# Side-chain changes in a nanobody against a Sharpea thioredoxin-like protein

The target is a thioredoxin-like fold domain-containing protein from Sharpea.

Target sequence: MKKITWFYMNGCPYCRNGEKAFDEILKEHPEYKAIPISKVDERKEVAFANAHDYYYVPTLYLDEEKAYECSPQDHFDDIKQHFEEVLKKAFE

Starting nanobody, numbered sequentially rather than by an antibody scheme: QVQLVESGGGVVQPGRSLRLSCAASGFIDSIYSMGWYRQAPGKQRELVASIRSYLRSTNYADSVKGRFTISRDNSKNTMYLQMNSLKPEDTAVYYCATLAFGEDSLELYWGQGTQVTVSS

In silico complex, binder last:
């Protein structure tokens, strides 16, 4: 299984949608609970976040490669679809 | 509320440079990013450059890449736009903007704008 690194920021509505989407996906796919996930608060881990090339949150990395970066136009369903695609790839 | 104070606009010849400054004050903890937008007569306002408030991450419009550089000084809550190799098509009102989190979305807050004119 590949590792997911999940960059987020407290107070971000898109990040709240990401959390909600993740919870829904785990209910639908309990086997994804085995995926190693590191959640990174970009304001607390500033140096680590700056070592990665992203602008928007939430952003998901699959090992060392960016797999999804949220867009300001992404709604809940868009965020959930992308989260699910990344989780599926990590689980394979 | 966030208040934005712009400076550095003016009239210059093609090929010359200008440096814009934008100082932010007020409720700055919700600021996600700061940036410059511009609006030429008869055109829609467009993003020129933006930068994250606590990260090095930047965005540029394709038309300004390699010529313009955005930067910030977090100790002064001030961002800068270095505009090199100016062209007549860069003529516009330049607006400082902050993108800040509201309750459910990102919201834009605008400065009053500063005129940049590149005369042929």
């Amino acid at each position: 299984m590949k590792k997911i690194t999940w960059f987020y920021m407290n107070g971000c509505p898109y990040c709240r949608n990401g959390e909600k989407a993740f919870d829904e996906i785990l209910k639908e796919h309990p086997e994804y609970k085995a995926i190693p996930i590191s959640k990174v608060d970009e304001r607390k881990e500033v140096a680590f976040a700056n070592a990665h090339d992203y602008y928007y949150v939430p952003t998901l990395y699959l090992d060392e490669e960016k797999a999804y970066e949220c867009s300001p136009q992404d709604h809940f369903d868009d965020i959930k679809q992308h989260f699910e695609e990344v989780l599926k790839k990590a689980f394979e | 509320q966030v208040q934005l104070v712009e400076s550095g606009g003016g009239v210059v010849q093609p090929g010359r440079s200008l440096r814009l400054s934008c100082a932010a004050s007020g409720f700055i903890d919700s600021i996600y990013s700061m940036g410059w937008y511009r609006q030429a007569p008869g055109k829609q306002r467009e993003l020129v450059a933006s930068i994250r408030s606590y990260l090095r991450s930047t965005n540029y419009a394709d038309s300004v890449k390699g010529r313009f550089t955005i930067s910030r000084d977090n100790s002064k809550n001030t961002m800068y736009l270095q505009m090199n190799s100016l062209k007549p098509e860069d003529t516009a009102v330049y607006y400082c903007a902050t993108l800040a989190f509201g309750e459910d979305s990102l919201e834009l807050y605008w400065g009053q704008g500063t005129q940049v004119t590149v005369s042929s």

All structures and binding outcomes here are computed predictions, not measurements.

1. What happens when the starting design takes D29F in CDR1 and S50W in CDR2? Prediction: The variant ranks far worse, and the start remains the current lead. Binder Asp29 had a backbone hydrogen bond to target Arg43, and binder Ser50 a hydrogen bond to target Tyr55. The variant cannot be placed reliably on the target. A tryptophan may crowd the space that serine fits, but the effects of the two changes cannot be separated here.

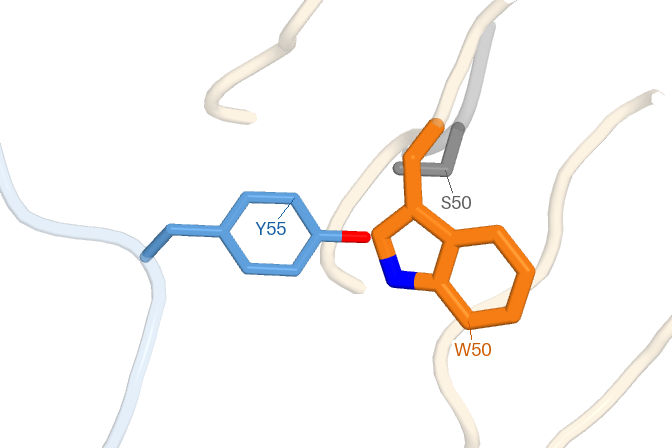
S50W near target Tyr55, with the variant laid onto the earlier pose; the old side chain is gray, the new one orange and target residues blue. The close-ups each come from a single predicted structure, whose polar contacts are dashed; the discussion ignores those that don't recur across predictions.

2. How does I31F in CDR1 fare? Prediction: It ranks about level with the current lead and is not kept. Binder Ile31 only grazes target Arg43, and the phenylalanine only grazes target Met9 and Arg43. The position seems too peripheral for a ring to bury much surface.

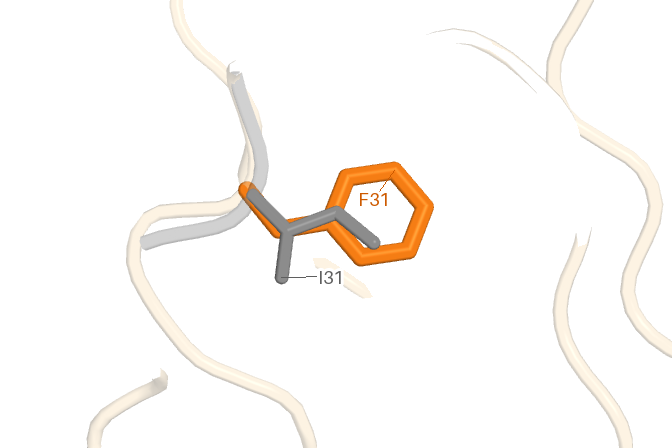
I31F, with no target residue near enough to be drawn.

3. What do Y32F and S33P do together in CDR1? Prediction: They are expected to destabilize the complex greatly. Binder Tyr32 rested against target Met9 and Tyr56 and hydrogen-bonded to the backbone of Tyr55 and Val57, while binder Ser33 touched and hydrogen-bonded to target Tyr55. No dependable pose emerges afterwards. Both hydroxyls are gone and proline restricts the backbone, so lost bonds or a distorted loop could be responsible.

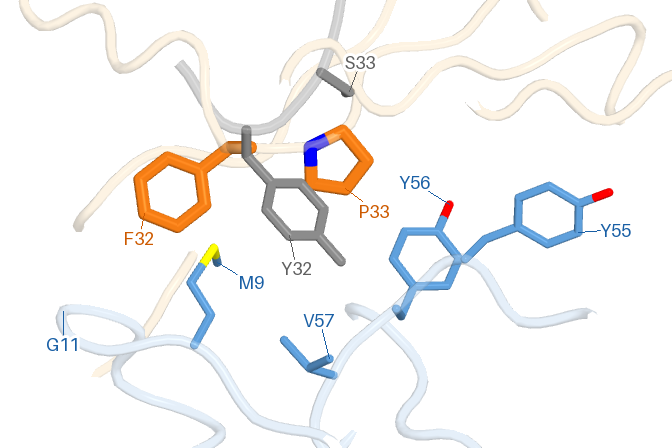
Y32F and S33P with target Met9, Gly11, Tyr55, Tyr56 and Val57.

4. What follows from L55G in CDR2? Prediction: The variant underperforms in silico. Binder Leu55 lay against target Asn50 and Tyr54, and with glycine the binding geometry becomes uncertain. Removing the side chain probably costs that packing and may also loosen the loop.

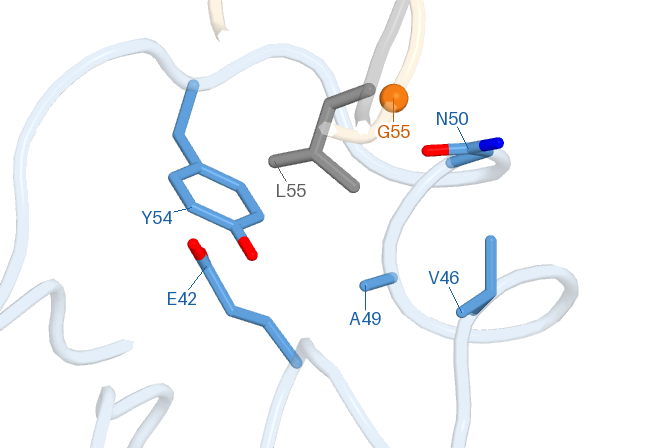
L55G with target Glu42, Val46, Ala49, Asn50 and Tyr54.

5. How does the CDR1 pair Y32P and S33G compare? Prediction: The ranking is essentially unchanged, so the start stays the current lead. Binder Pro32 keeps only the contact with target Met9, and binder Gly33 has no lasting partner. In CDR3, binder Leu106 gains a backbone hydrogen bond to target Tyr14, which may offset the losses. The original hydrogen bonds at positions 32 and 33 appear not to be indispensable.

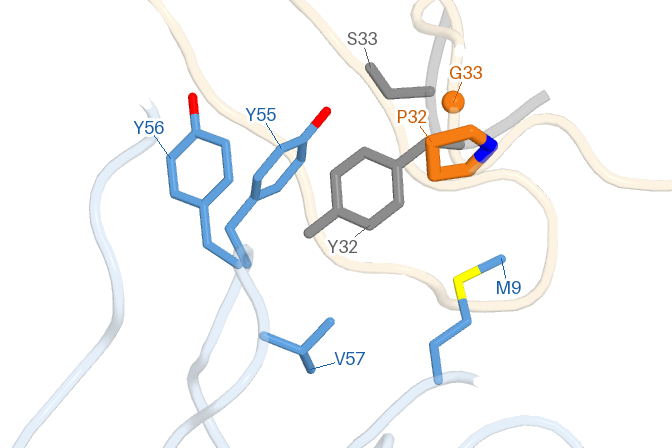
Y32P and S33G with target Met9, Tyr55, Tyr56 and Val57.

6. What is the effect of T58N in CDR2? Prediction: It ranks worse. Binder Thr58 only brushed target Tyr55, and the asparagine variant has no well-defined pose. So faint a contact does not explain the result.

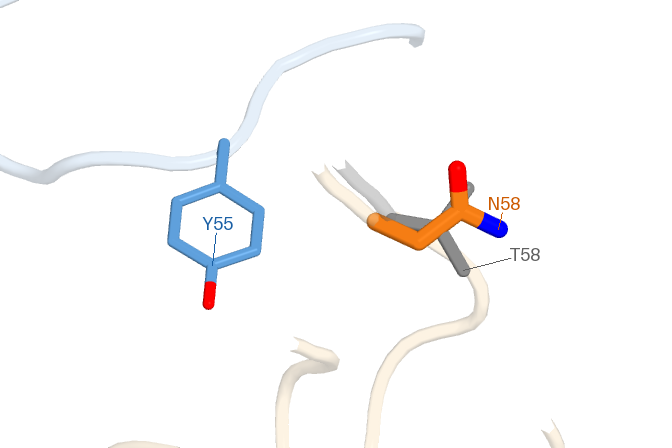
T58N beside target Tyr55.

7. What about Y32F in CDR1 combined with S53A in CDR2? Prediction: This variant ranks far better and becomes the current lead, carrying both changes forward. Binder Phe32 gives up the tyrosine's hydrogen bonds and its contact with target Met9, and sits against target Tyr55 and Tyr56. Without a hydroxyl to satisfy, the ring may settle more comfortably against these aromatic neighbours. Binder residue 53 has no persistent target contact as serine or alanine, though it could act through the loop's shape, so this variant alone cannot assign the credit.

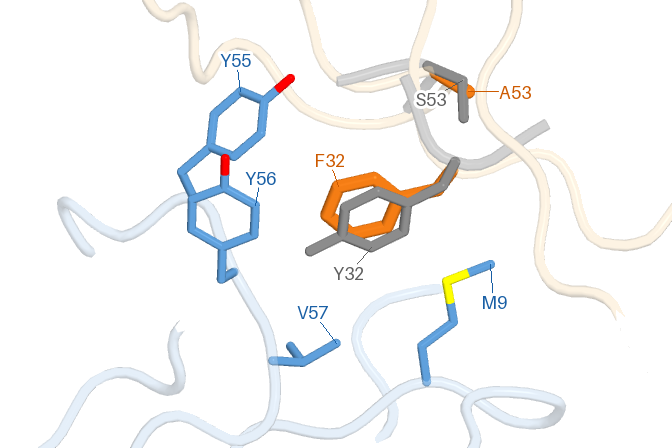
Y32F and S53A with target Met9, Tyr55, Tyr56 and Val57.

8. Where does F32I place against the current lead? Prediction: It underperforms in silico. Binder Ile32 touches target Met9 instead of Tyr55 and Tyr56, and a new contact between binder Leu106 and target Pro13 does not make up the difference. Hydrophobicity alone seems insufficient, as the shorter, branched chain does not reproduce the ring's packing.

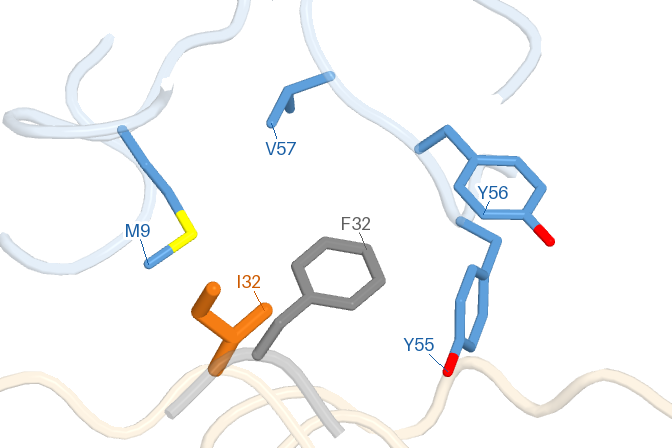
F32I with target Met9, Tyr55, Tyr56 and Val57.

9. What comes of S50Y with R56N, both in CDR2? Prediction: The pair is computed to destabilize the complex. Binder Asn56 keeps the arginine's packing and backbone hydrogen bond with target Asn50. Binder Tyr50 leans on target Tyr55 without the serine's hydrogen bond, and binder Asn59 loses its contact with that same ring. This points toward crowding at position 50, although neither change is tested alone.

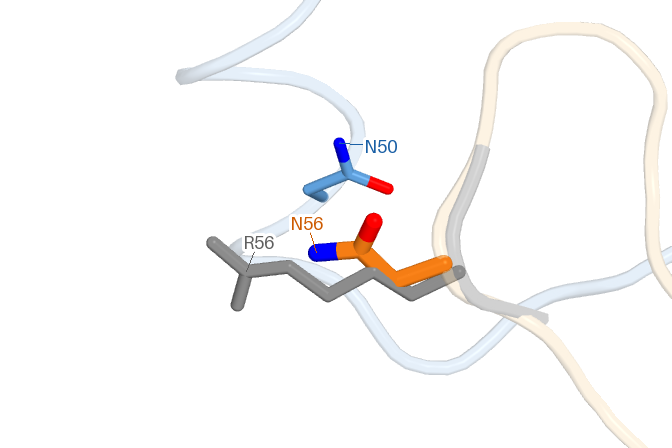
R56N beside target Asn50.

10. What if F32Y restores the tyrosine while binder Ala53 stays? Prediction: The variant ranks worse. Binder Tyr32 again meets target Met9 and Tyr56 and hydrogen-bonds to the Val57 backbone, but no longer lies against target Tyr55. Binder Leu55 also loses touch with target Asn50. This comparison isolates the hydroxyl and favors phenylalanine, perhaps because the hydrogen bond holds the ring where it packs less well.

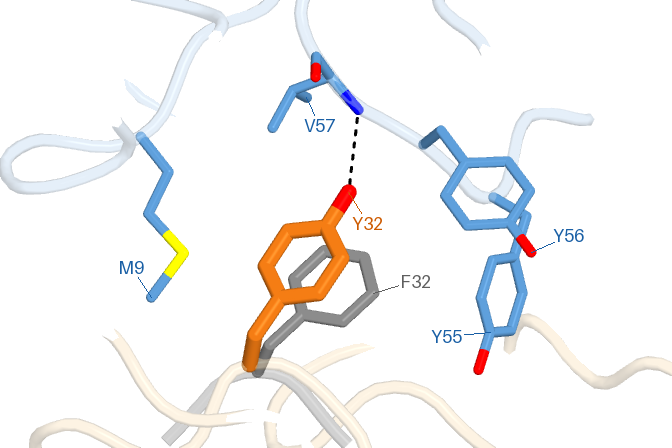
F32Y with target Met9, Tyr55, Tyr56 and Val57.

11. How does the complex respond to F101Y in CDR3? Prediction: The change is expected to destabilize it. Binder Phe101 covers target Met9, Gly11, Cys12 and Pro13, where a loop runs into a helix. Tyrosine keeps these contacts and adds target Tyr14, so lost packing is not the explanation. One possibility is the cost of stripping water from a hydroxyl that finds no hydrogen-bond partner.

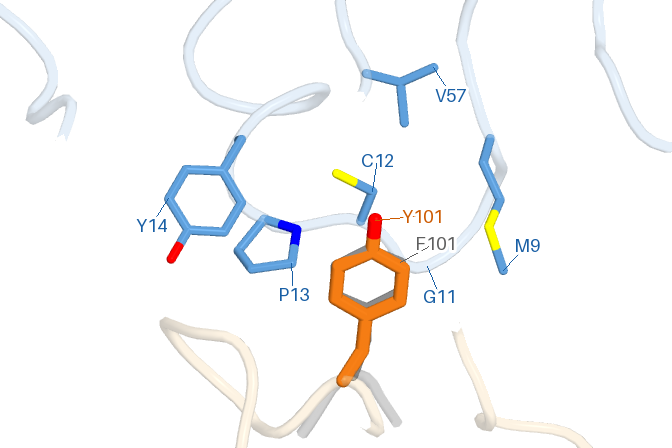
F101Y with target Met9, Gly11, Cys12, Pro13, Tyr14 and Val57.

12. What does N59Q do in CDR2? Prediction: It outperforms the current lead in silico and is carried forward. Binder Asn59 touched target Tyr55, and glutamine keeps that contact while also packing against and hydrogen-bonding to target Tyr56. The extra methylene probably gives the same amide group the reach it needs.

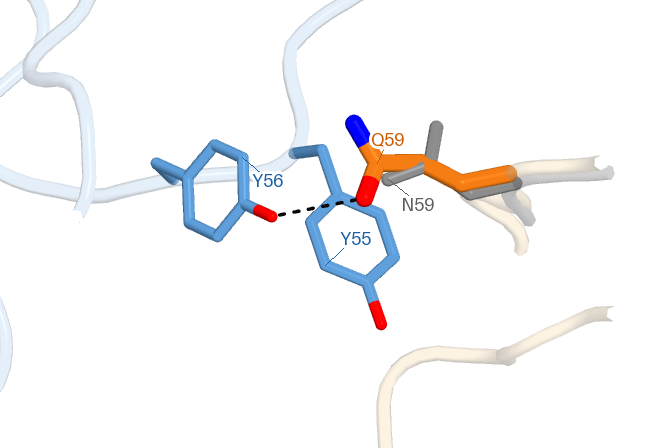
N59Q beside target Tyr55 and Tyr56.

13. With binder Gln59 in place, how does F101Y fare? Prediction: Once more it ranks worse. The ring gains target Tyr14 but this time loses Gly11, while binder Ser33 picks up a hydrogen bond to target Tyr55. The same outcome in two backgrounds suggests that this largely nonpolar patch prefers a ring without a hydroxyl.

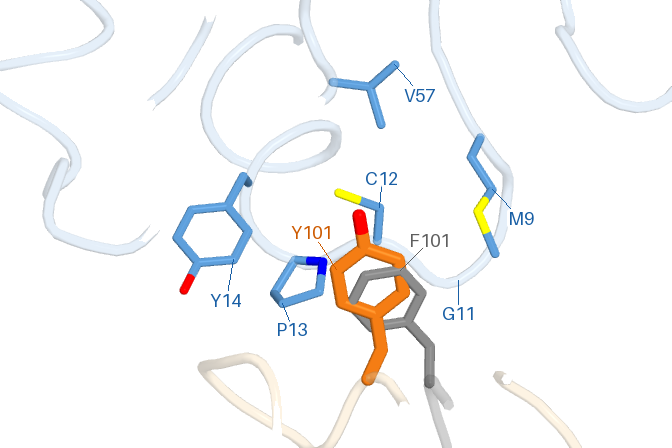
F101Y in the Gln59 background, with target Met9, Gly11, Cys12, Pro13, Tyr14 and Val57.

14. What does S50W do by itself? Prediction: It underperforms in silico by a wide margin. Binder Trp50 still hydrogen-bonds to target Tyr55, but the contacts around it change. Binder Ser57 loses its hydrogen bond to the backbone of target Tyr54, binder Gln59 comes off target Tyr55, and binder Leu55 trades target Asn50 for Ala49. The bulky indole appears to push CDR2 out of position, which preserving a hydrogen bond cannot repair.

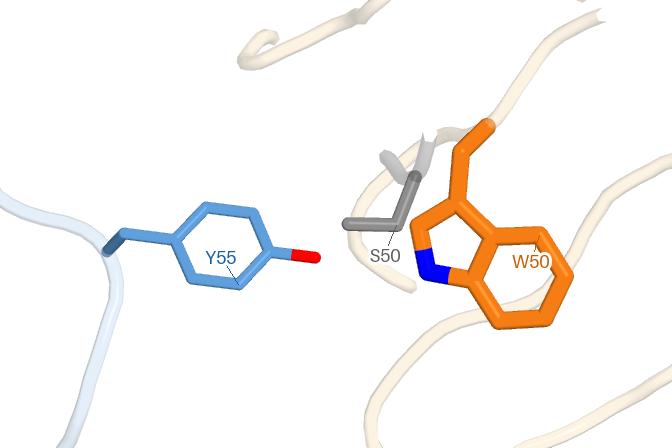
S50W beside target Tyr55.

15. What is the result of L55S in CDR2? Prediction: The complex is computed to be strongly destabilized. Binder Leu55 nestled against target Asn50 and Tyr54, whereas the serine variant yields no trustworthy pose. Taken with the glycine variant, this suggests that the position needs a sizeable nonpolar side chain.

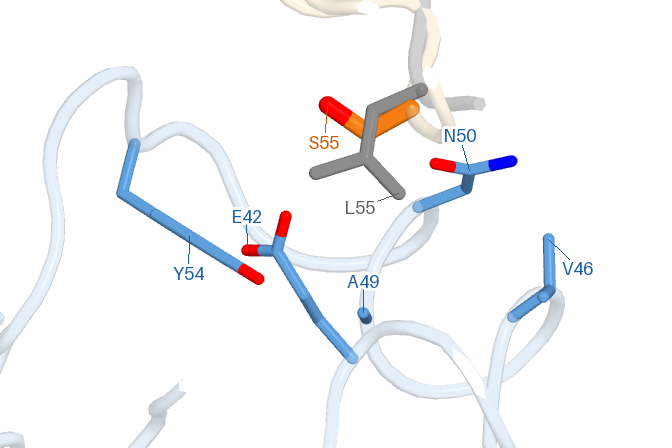
L55S with target Glu42, Val46, Ala49, Asn50 and Tyr54.

16. Where does F101Q in CDR3 land? Prediction: It ranks worse than the current lead. Binder Gln101 still touches target Met9 and Gly11 and forms a hydrogen bond to the Cys12 backbone, but the packing against target Cys12 and Pro13 disappears. A flexible amide apparently cannot replace the broad nonpolar face of the ring.

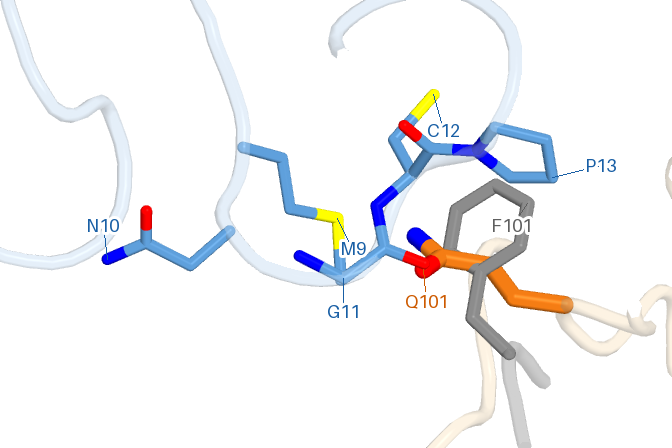
F101Q with target Met9, Asn10, Gly11, Cys12 and Pro13.

17. How does L106V in CDR3 compare? Prediction: It is expected to stabilize the complex, and the variant becomes the current lead. Binder residue 106 only skims target Tyr14, whether leucine or valine, so the contacts do not account for the gain.

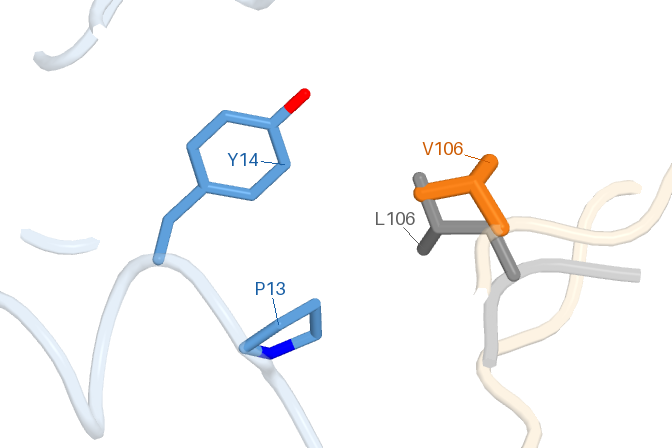
L106V near target Pro13 and Tyr14.

The best design overall is variant 17, which carries Y32F, S53A, N59Q and L106V. It ranks far better than the start, and its interface is modelled with confidence.

Final sequence: QVQLVESGGGVVQPGRSLRLSCAASGFIDSIFSMGWYRQAPGKQRELVASIRAYLRSTQYADSVKGRFTISRDNSKNTMYLQMNSLKPEDTAVYYCATLAFGEDSVELYWGQGTQVTVSS

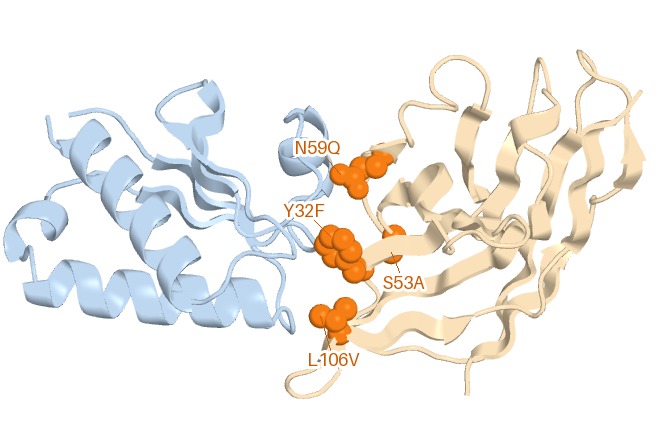
The final complex, with the target pale blue, the binder pale orange and the side chains that differ from the start as orange spheres.

The predictions favor a binder that fits closely around the target loop holding Tyr54, Tyr55 and Tyr56. Binder position 32 does best with phenylalanine against target Tyr55 and Tyr56, and binder position 59 with glutamine, long enough to hydrogen-bond to target Tyr56. Small Ser50 and nonpolar Leu55 are the binder's preferred residues beside target Tyr55 and Tyr54, respectively. At a second patch, binder Phe101 covers target Met9, Gly11, Cys12 and Pro13. Valine is favored over leucine at binder position 106, for reasons that remain unclear.

Other contacts complete the modelled interface, though none is tested alone. Binder Arg52 and Asp104 form salt bridges with target Glu42 and Arg16, respectively. Binder Tyr54 rests on target Arg43, binder Arg56 meets target Asn50, and binder Ser57 hydrogen-bonds to the backbone of target Tyr54.

In the binder, the predictions disfavor a bulky ring at position 50, glycine or serine at 55, asparagine at 58, and the tested replacements for Phe32 and Phe101. At those two rings, they favor keeping the nonpolar packing over trading it for a hydrogen bond.